# Tuning a minibinder against a bacterial arylformamidase

The starting design is an 89-residue minibinder that lays its second strand along the target, a bacterial arylformamidase, pairing backbone to backbone. Its first helix rests on neighbouring target loops, while the second and third reach the patches around target F60 and L134.

Target sequence: MHTGNGPSIDQCDLSRYLGRCQVLRVKVARGQRVGPISQTITAEKVLIATDTYPSPEEQFAEDFAALSVEMIAALAAQGVHLIGIDTPSVDLFASKDLPAHAACLNYDIAILEGLVLSQVPEGEYELIALPLRLEGYDASPVRAILRTC

Starting design: MKLFYKIGNEYILPAFASPEPFSKKEEKIIIALLFAYYAIVAKKDKEVARKKFKETLEEIIKDEDEEDAEEIREEAEEAFELLLEFLGV

In silico complex, binder last:
């Protein structure tokens, strides 16, 4: 497990989990990566609704969609510092490597996974998604709040 | 209990914040924990969460060789107990 002297999540990282965010709904087939999008990006926090895993109460299924490195790079170039997705991972389950996670790390982008966005309309919101630190792991459960602006 | 709520002008949603996974094995463990967390957020008792965790984990590792599968199980079960302790269940 990691112990280090870098900025703690309760200091520098929290600004990424609070504030203006944009929910985007994209069309993508199961098992595919979302490519670069044409919608105007209006916030530094973007939540991607793929609708490829809309009911996590169902049995786990491997064929959820994921993000492409190209999409992540394009969002980073527009100042995005948080990307959320409505699938269990930003990478394809079948992928041996984690190229979307690696891209997010490279561009210093925080990740939210497992969001339930099926009934959240496209648009702009105020995000409150403070991570609860899980000792011993680098992942943290959250209760994310999206407030209409 | 639902996984999400709409209350007035707010949506309340589950998620995992995952700043940097270290390996594919760690990603698999995190996915299994997410499904346990869904059960906890839906206010199921911890035995339902444990069942959901184990069912999801076994599906995720079904194609691993037995040595790797057992390694993942051991680490994942430790992580699951930490999740329960952290959430107070």
């Amino acid at each position: 497990m990691h112990t280090g002297n870098g900025p703690s999540i309760d200091q520098c990282d929290l600004s990424r989990y609070l504030g203006r965010c944009q929910v985007l709904r994209v069309k993508v087939a199961r098992g595919q990566r979302v490519g670069p999008i044409s919608q105007t990006i209006t916030a530094e926090k973007v939540l991607i609704a793929t609708d490829t895993y809309p009911s996590p109460e169902e049995q786990f299924a491997e064929d959820f969609a994921a993000l492409s490195v190209e999409m992540i790079a394009a969002l980073a170039a527009q100042g995005v510092h948080l990307i959320g997705i409505d699938t269990p991972s930003v990478d394809l389950f079948a992928s041996k490597d984690l190229p979307a996670h690696a891209a997010c790390l490279n561009y210093d982008i925080a990740i939210l996974e497992g969001l339930v966005l099926s009934q959240v309309p496209e648009g702009e919101y105020e995000l409150i998604a403070l991570p609860l630190r899980l000792e011993g792991y680098d992942a943290s459960p959250v209760r994310a709040i999206l407030r209409t602006c | 209990m639902k996984l999400f709520y709409k209350i007035g002008n707010e949506y309340i949603l589950p998620a995992f914040a995952s700043p940097e996974p270290f390996s594919k094995k760690e990603e698999k463990i995190i996915i299994a924990l997410l499904f346990a967390y869904y059960a906890i957020v839906a206010k199921k008792d911890k035995e339902v969460a444990r069942k959901k965790f184990k069912e999801t984990l076994e599906e995720i590792i079904k194609d691993e060789d037995e040595e790797d599968a057992e390694e993942i199980r051991e680490e994942a079960e430790e992580a699951f107990e930490l999740l329960l302790e952290f959430l107070g269940v």

All structures here are predicted, and the binding outcomes are computed from them rather than measured. Each round mutates the reference, meaning the best design so far.

## Round 1: Y to N at position 38

Binder Y38, in the first helix, lies against target P56 and G114 and hydrogen-bonds to the G114 backbone. With asparagine, predicted binding is far looser than the reference's.

N38 touches target P56 and E57 but loses G114, probably because it is too short to reach. We keep tyrosine.

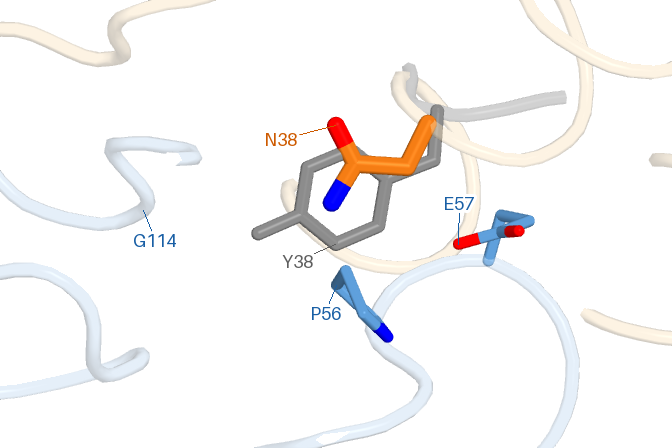
Y to N at position 38, with the old side chain gray, the new one orange, and target P56, E57 and G114 blue. In every panel, a dashed line is a polar contact in that particular model; some don't hold up in repeat predictions, and the text doesn't count them.

## Round 2: Y to L at position 37

Next door, binder Y37 covers target P141 and V142 and hydrogen-bonds to the V142 backbone. The leucine variant is expected to bind far less avidly.

L37 only grazes P141 and has no hydroxyl, suggesting that this site needs tyrosine's reach and polar tip.

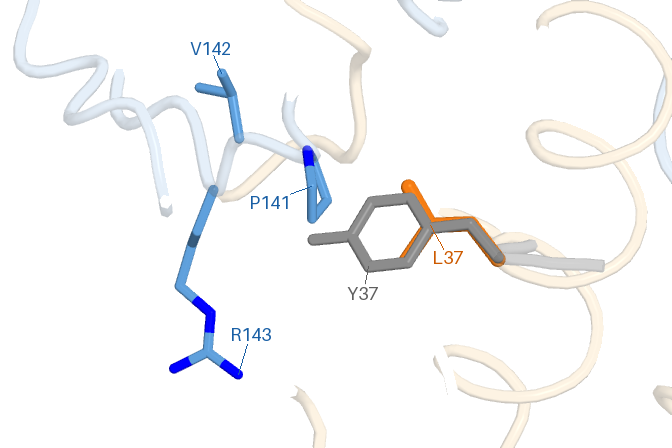
Y to L at position 37, beside target P141, V142 and R143.

## Round 3: F to L at position 16

Binder F16, in the pairing strand, contacts target S140 and P141 and makes a backbone hydrogen bond with E113. Once leucine goes in, the modelled binder holds far more loosely.

No reliable pose emerges. Perhaps the shorter, branched side chain seats the strand poorly.

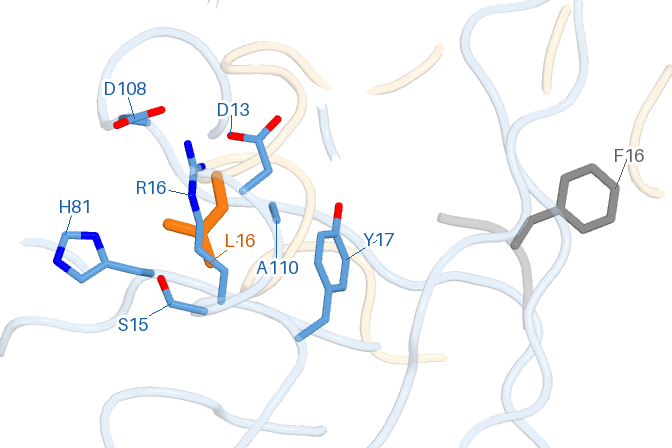
F to L at position 16, overlaid on the earlier pose, with target residues including R16, Y17 and A110.

## Round 4: I to E at position 31

Binder I31, in the first helix, sits against target F60 and P88. With glutamate, predicted binding worsens sharply.

The binder cannot be placed with confidence. Burying a charge against these nonpolar rings is the likely cost.

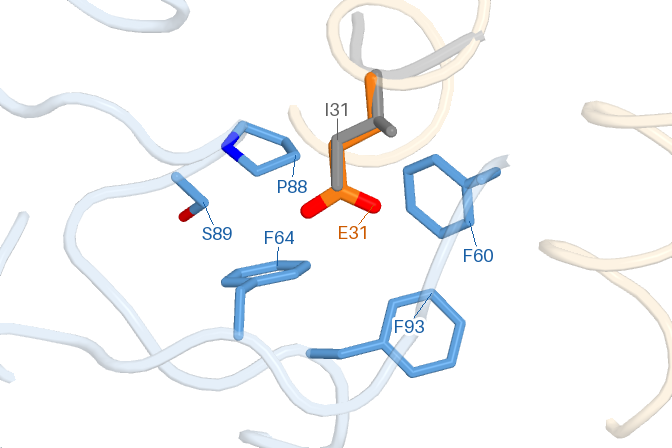
I to E at position 31, near target F60, P88 and F93.

## Round 5: E to N at position 10

Binder E10, early in the pairing strand, touches target I145 and forms a salt bridge with R147. In the modelled complex, the asparagine variant binds more favorably and becomes the reference.

N10 keeps I145 and hydrogen-bonds to R147, while binder N9 gains a hydrogen bond to target T148. These neutral bonds may more than repay the lost salt bridge.

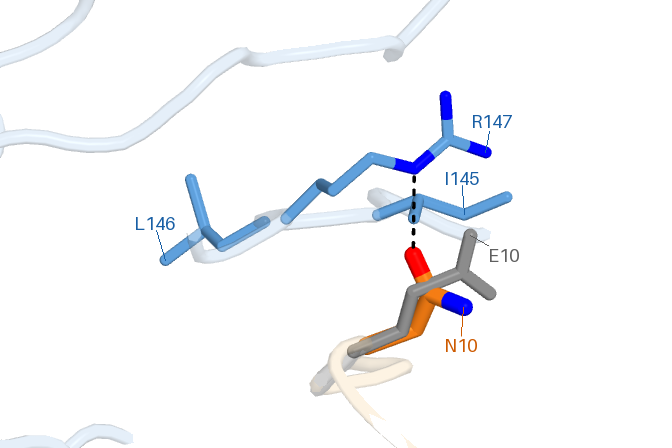
E to N at position 10, alongside target I145, L146 and R147.

## Round 6: F to W at position 22, I to F at 30, L to V at 34

Binder loop residue F22 brushes target L98. In the first helix, I30 meets target A139, and L34 meets target P88 and G114. The triple mutant is predicted to be far looser than the reference.

W22 grazes target M1, F30 keeps A139, and V34 loses G114. Poorer helix packing is plausible, but no single mutation can be blamed.

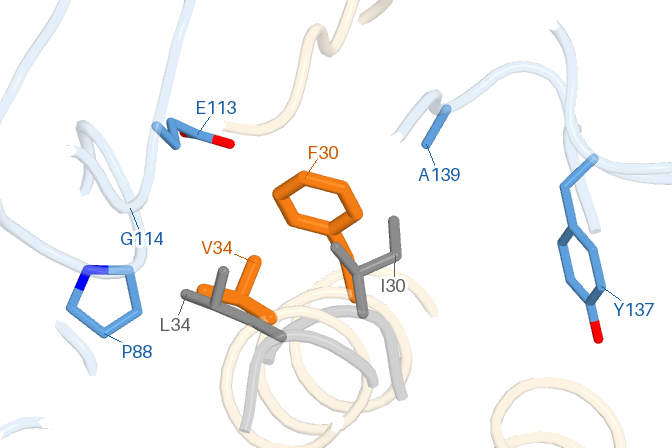
L to V at position 34 and I to F at 30, with target P88, G114 and A139.

## Round 7: E to R at position 27

Binder E27, in the first helix, hydrogen-bonds to target S89, touches L98 and sits near the similarly charged D91. The arginine variant is expected to bind about as well as the reference.

R27 keeps S89 and adds bonds to the target backbone at D91, L92 and F93. Losses elsewhere, including binder K24's bond to L92, may cancel the gain. E27 stays.

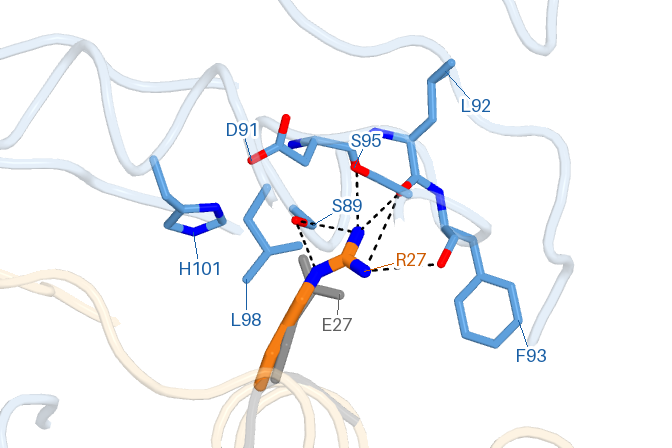
E to R at position 27, among target S89, D91, L92 and F93.

## Round 8: L to K at position 13, A to Q at 15, E to A at 59

Binder L13 and A15 pair with the target backbone and contact target L115, with L13 also reaching V120 and L146. Binder E59, in the second helix, leans on target F60 near E62. With these mutations in place, the computed hold is far weaker.

There is no dependable pose. Polar side chains may disrupt the strand's hydrophobic face, though the effects cannot be separated.

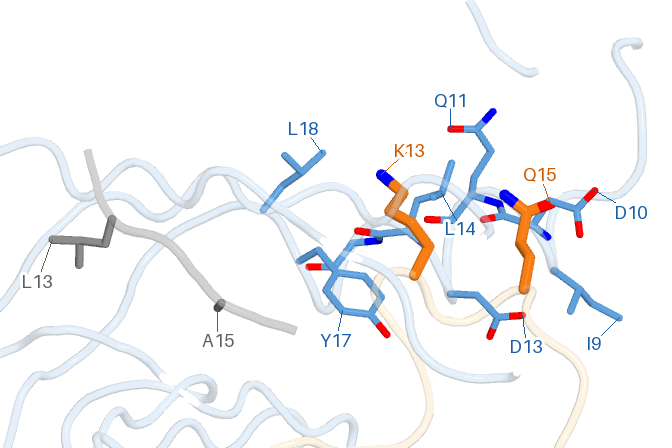
L to K at position 13 and A to Q at 15, overlaid on the earlier pose, with target residues including L14, Y17 and L18.

## Round 9: P to K at position 21, S to F at 23, F to V at 35

In the binder's loop, P21 touches target L105 and S23 skims target L98. First-helix F35 nestles among target Y53, P56 and F60. Predicted binding worsens greatly.

K21 grazes target D138, F23 finds no lasting partner, and V35 retains only F60. Binder K24 also loses its bonds to the target backbone. Both that loss and the smaller side chain at 35 could contribute.

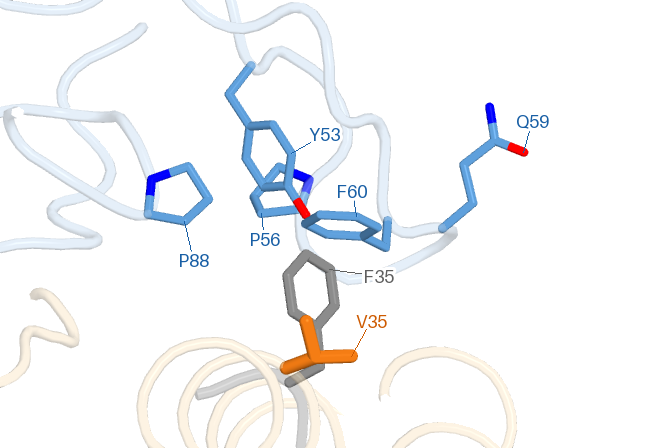
F to V at position 35, facing target Y53, P56 and F60.

## Round 10: E to D at position 58

Binder E58, in the second helix, has no persistent target contact. In the modelled complex, the aspartate variant binds about as favorably as the reference.

D58 is equally unengaged and keeps the charge, which probably explains the tie. The reference stands.

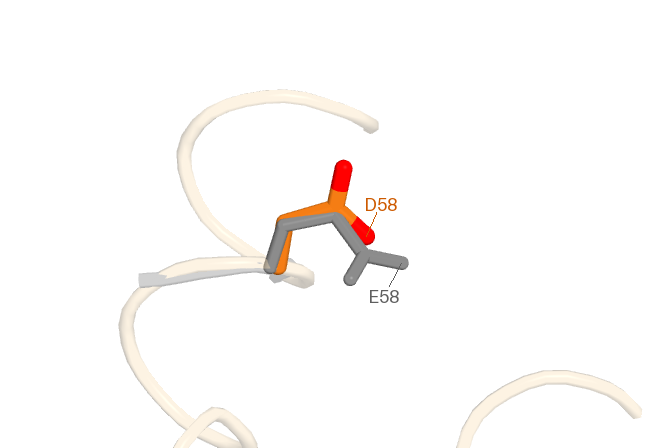
E to D at position 58, with no target residue close enough to draw.

## Round 11: Y to R at position 5, A to E at 15, L to F at 87

Binder Y5, in the first strand, and L87, in the third helix, lightly touch target R143 and P141 respectively. Binder A15 sits against target L115 and pairs with V142. This variant is predicted to be far looser.

Its placement is uncertain. As in round 8, a larger polar residue replaces A15, making that position a suspect, though neither round isolates it.

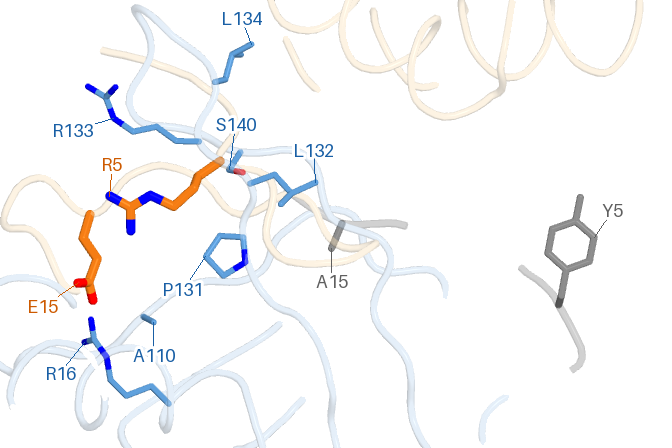
A to E at position 15 and Y to R at 5, overlaid on the earlier pose, with target residues including P131, R133 and S140.

## Round 12: E to G at position 20

Binder E20, in the loop after the pairing strand, lies near another acid, target D138. The glycine variant is expected to bind more avidly and becomes the reference.

G20 makes no stable contact, so the benefit probably comes from removing repulsion, perhaps helped by a more flexible loop.

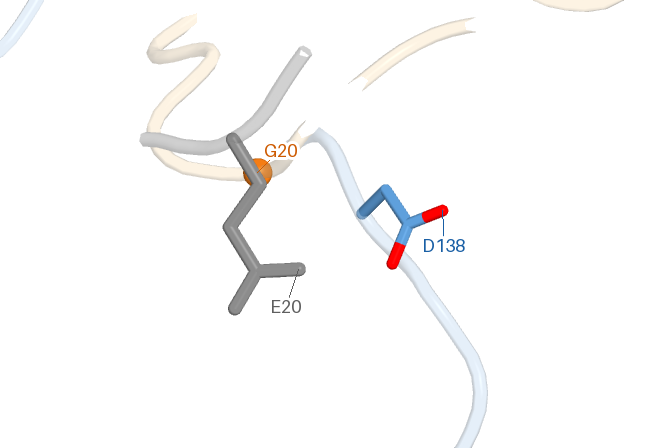
E to G at position 20, near target D138.

## Round 13: F to H at position 16

Binder F16 still lies against target S140 and P141 and pairs with E113. Once histidine replaces it, the modelled binder holds far more loosely.

H16 keeps those contacts, although binder F22 loses target H101. The contacts hardly explain so large a drop; burying a more polar ring may be costly.

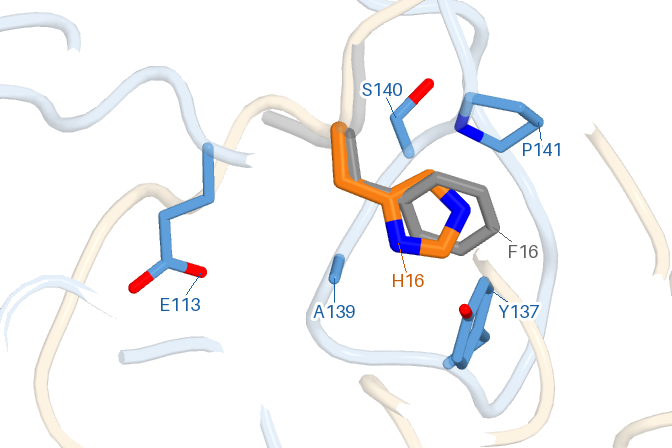
F to H at position 16, with target E113, S140 and P141.

## Round 14: Y to V at position 11, E to N at 27, Y to K at 38

Binder Y11, in the pairing strand, fits against target V120, P121, Y125 and L146. Binder E27 bonds to target S89, and binder Y38 to the target backbone at G114. Computed binding worsens steeply.

No convincing pose is found. Removing aromatic anchors may be responsible, consistent with round 1, but each mutation's share is unknown.

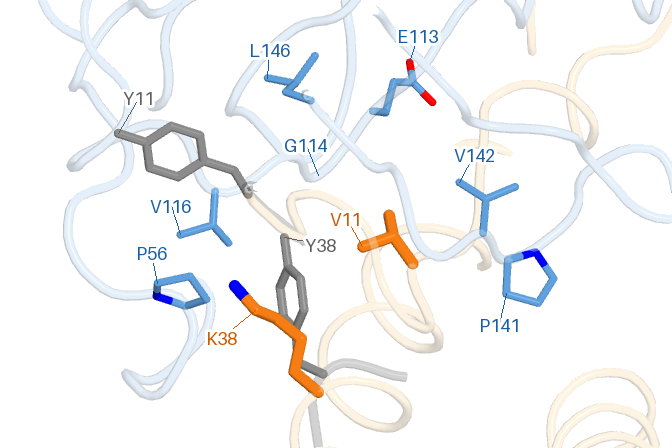
Y to V at position 11 and Y to K at 38, overlaid on the earlier pose, with target P56, G114 and L146.

## Round 15: P to V at position 21, I to T at 30, K to R at 52

Binder P21 touches target L105, and binder I30 touches target A139. K52, in the binder's second helix, bonds to the backbone of target E57. In the modelled complex, this variant binds more favorably and becomes the reference.

V21 keeps L105, T30 hydrogen-bonds to target Y137, and R52 bonds to the target backbone at P56, E57 and E58. Binder E26, I29 and A79 also engage Y137. Both polar networks plausibly help, but the credit belongs to the set.

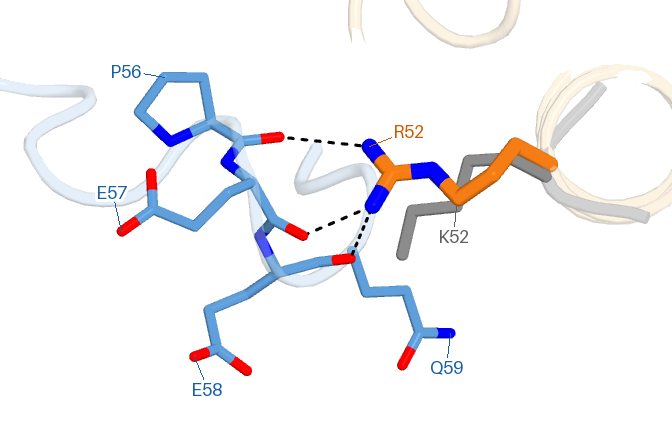
K to R at position 52, beside target P56, E57, E58 and Q59.

## Round 16: F to M at position 16, P to N at 19, K to Q at 24

Binder F16 now covers target A139 through P141, and loop residue P19 touches target D138. First-helix K24 bonds to the target backbone at L92, F93 and S95. The variant is predicted to be on par with the reference, which stays.

M16 preserves the phenylalanine's contacts, N19 bonds to target Y17, and Q24 bonds to the target backbone at S95 and K96. Flexible, nonpolar methionine may fit where leucine and histidine do not, although its companions could mask a cost.

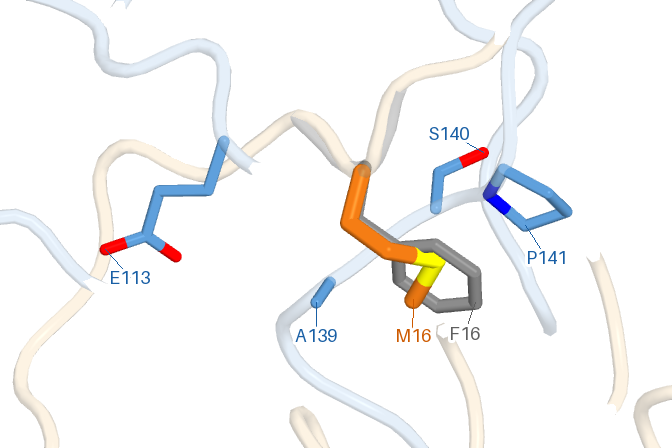
F to M at position 16, against target E113, A139, S140 and P141.

## The final design and what the target wants

The best design comes from round 15 and is predicted to bind far better than the start. It carries E to N at position 10, E to G at 20, P to V at 21, I to T at 30 and K to R at 52.

Final design: MKLFYKIGNNYILPAFASPGVFSKKEEKITIALLFAYYAIVAKKDKEVARKRFKETLEEIIKDEDEEDAEEIREEAEEAFELLLEFLGV

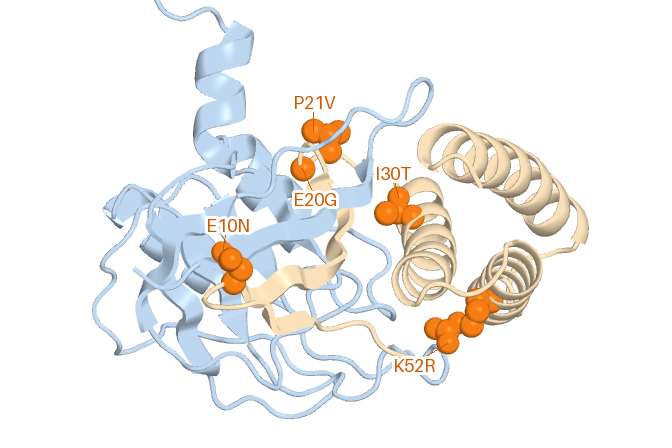
The final complex, with the target pale blue, the binder pale orange and side chains that differ from the start as orange spheres.

The predictions favor a binder strand that pairs with the target backbone and presents a largely nonpolar face: Y11, L13, a small A15, and phenylalanine, or possibly methionine, at 16. On the first helix they favor a hydrophobic I31 and tyrosines at 37 and 38 that reach the target backbone. L34 and F35 also look worth keeping, though, like positions 11, 13 and 15, they change only alongside other mutations.

Around this core, the predictions favor a neutral polar residue at binder position 10, glycine over glutamate at 20 beside target D138, and V21, T30 and R52 together. They disfavor trimming the aromatic anchors to short side chains, or putting charged and polar groups into the hydrophobic contacts.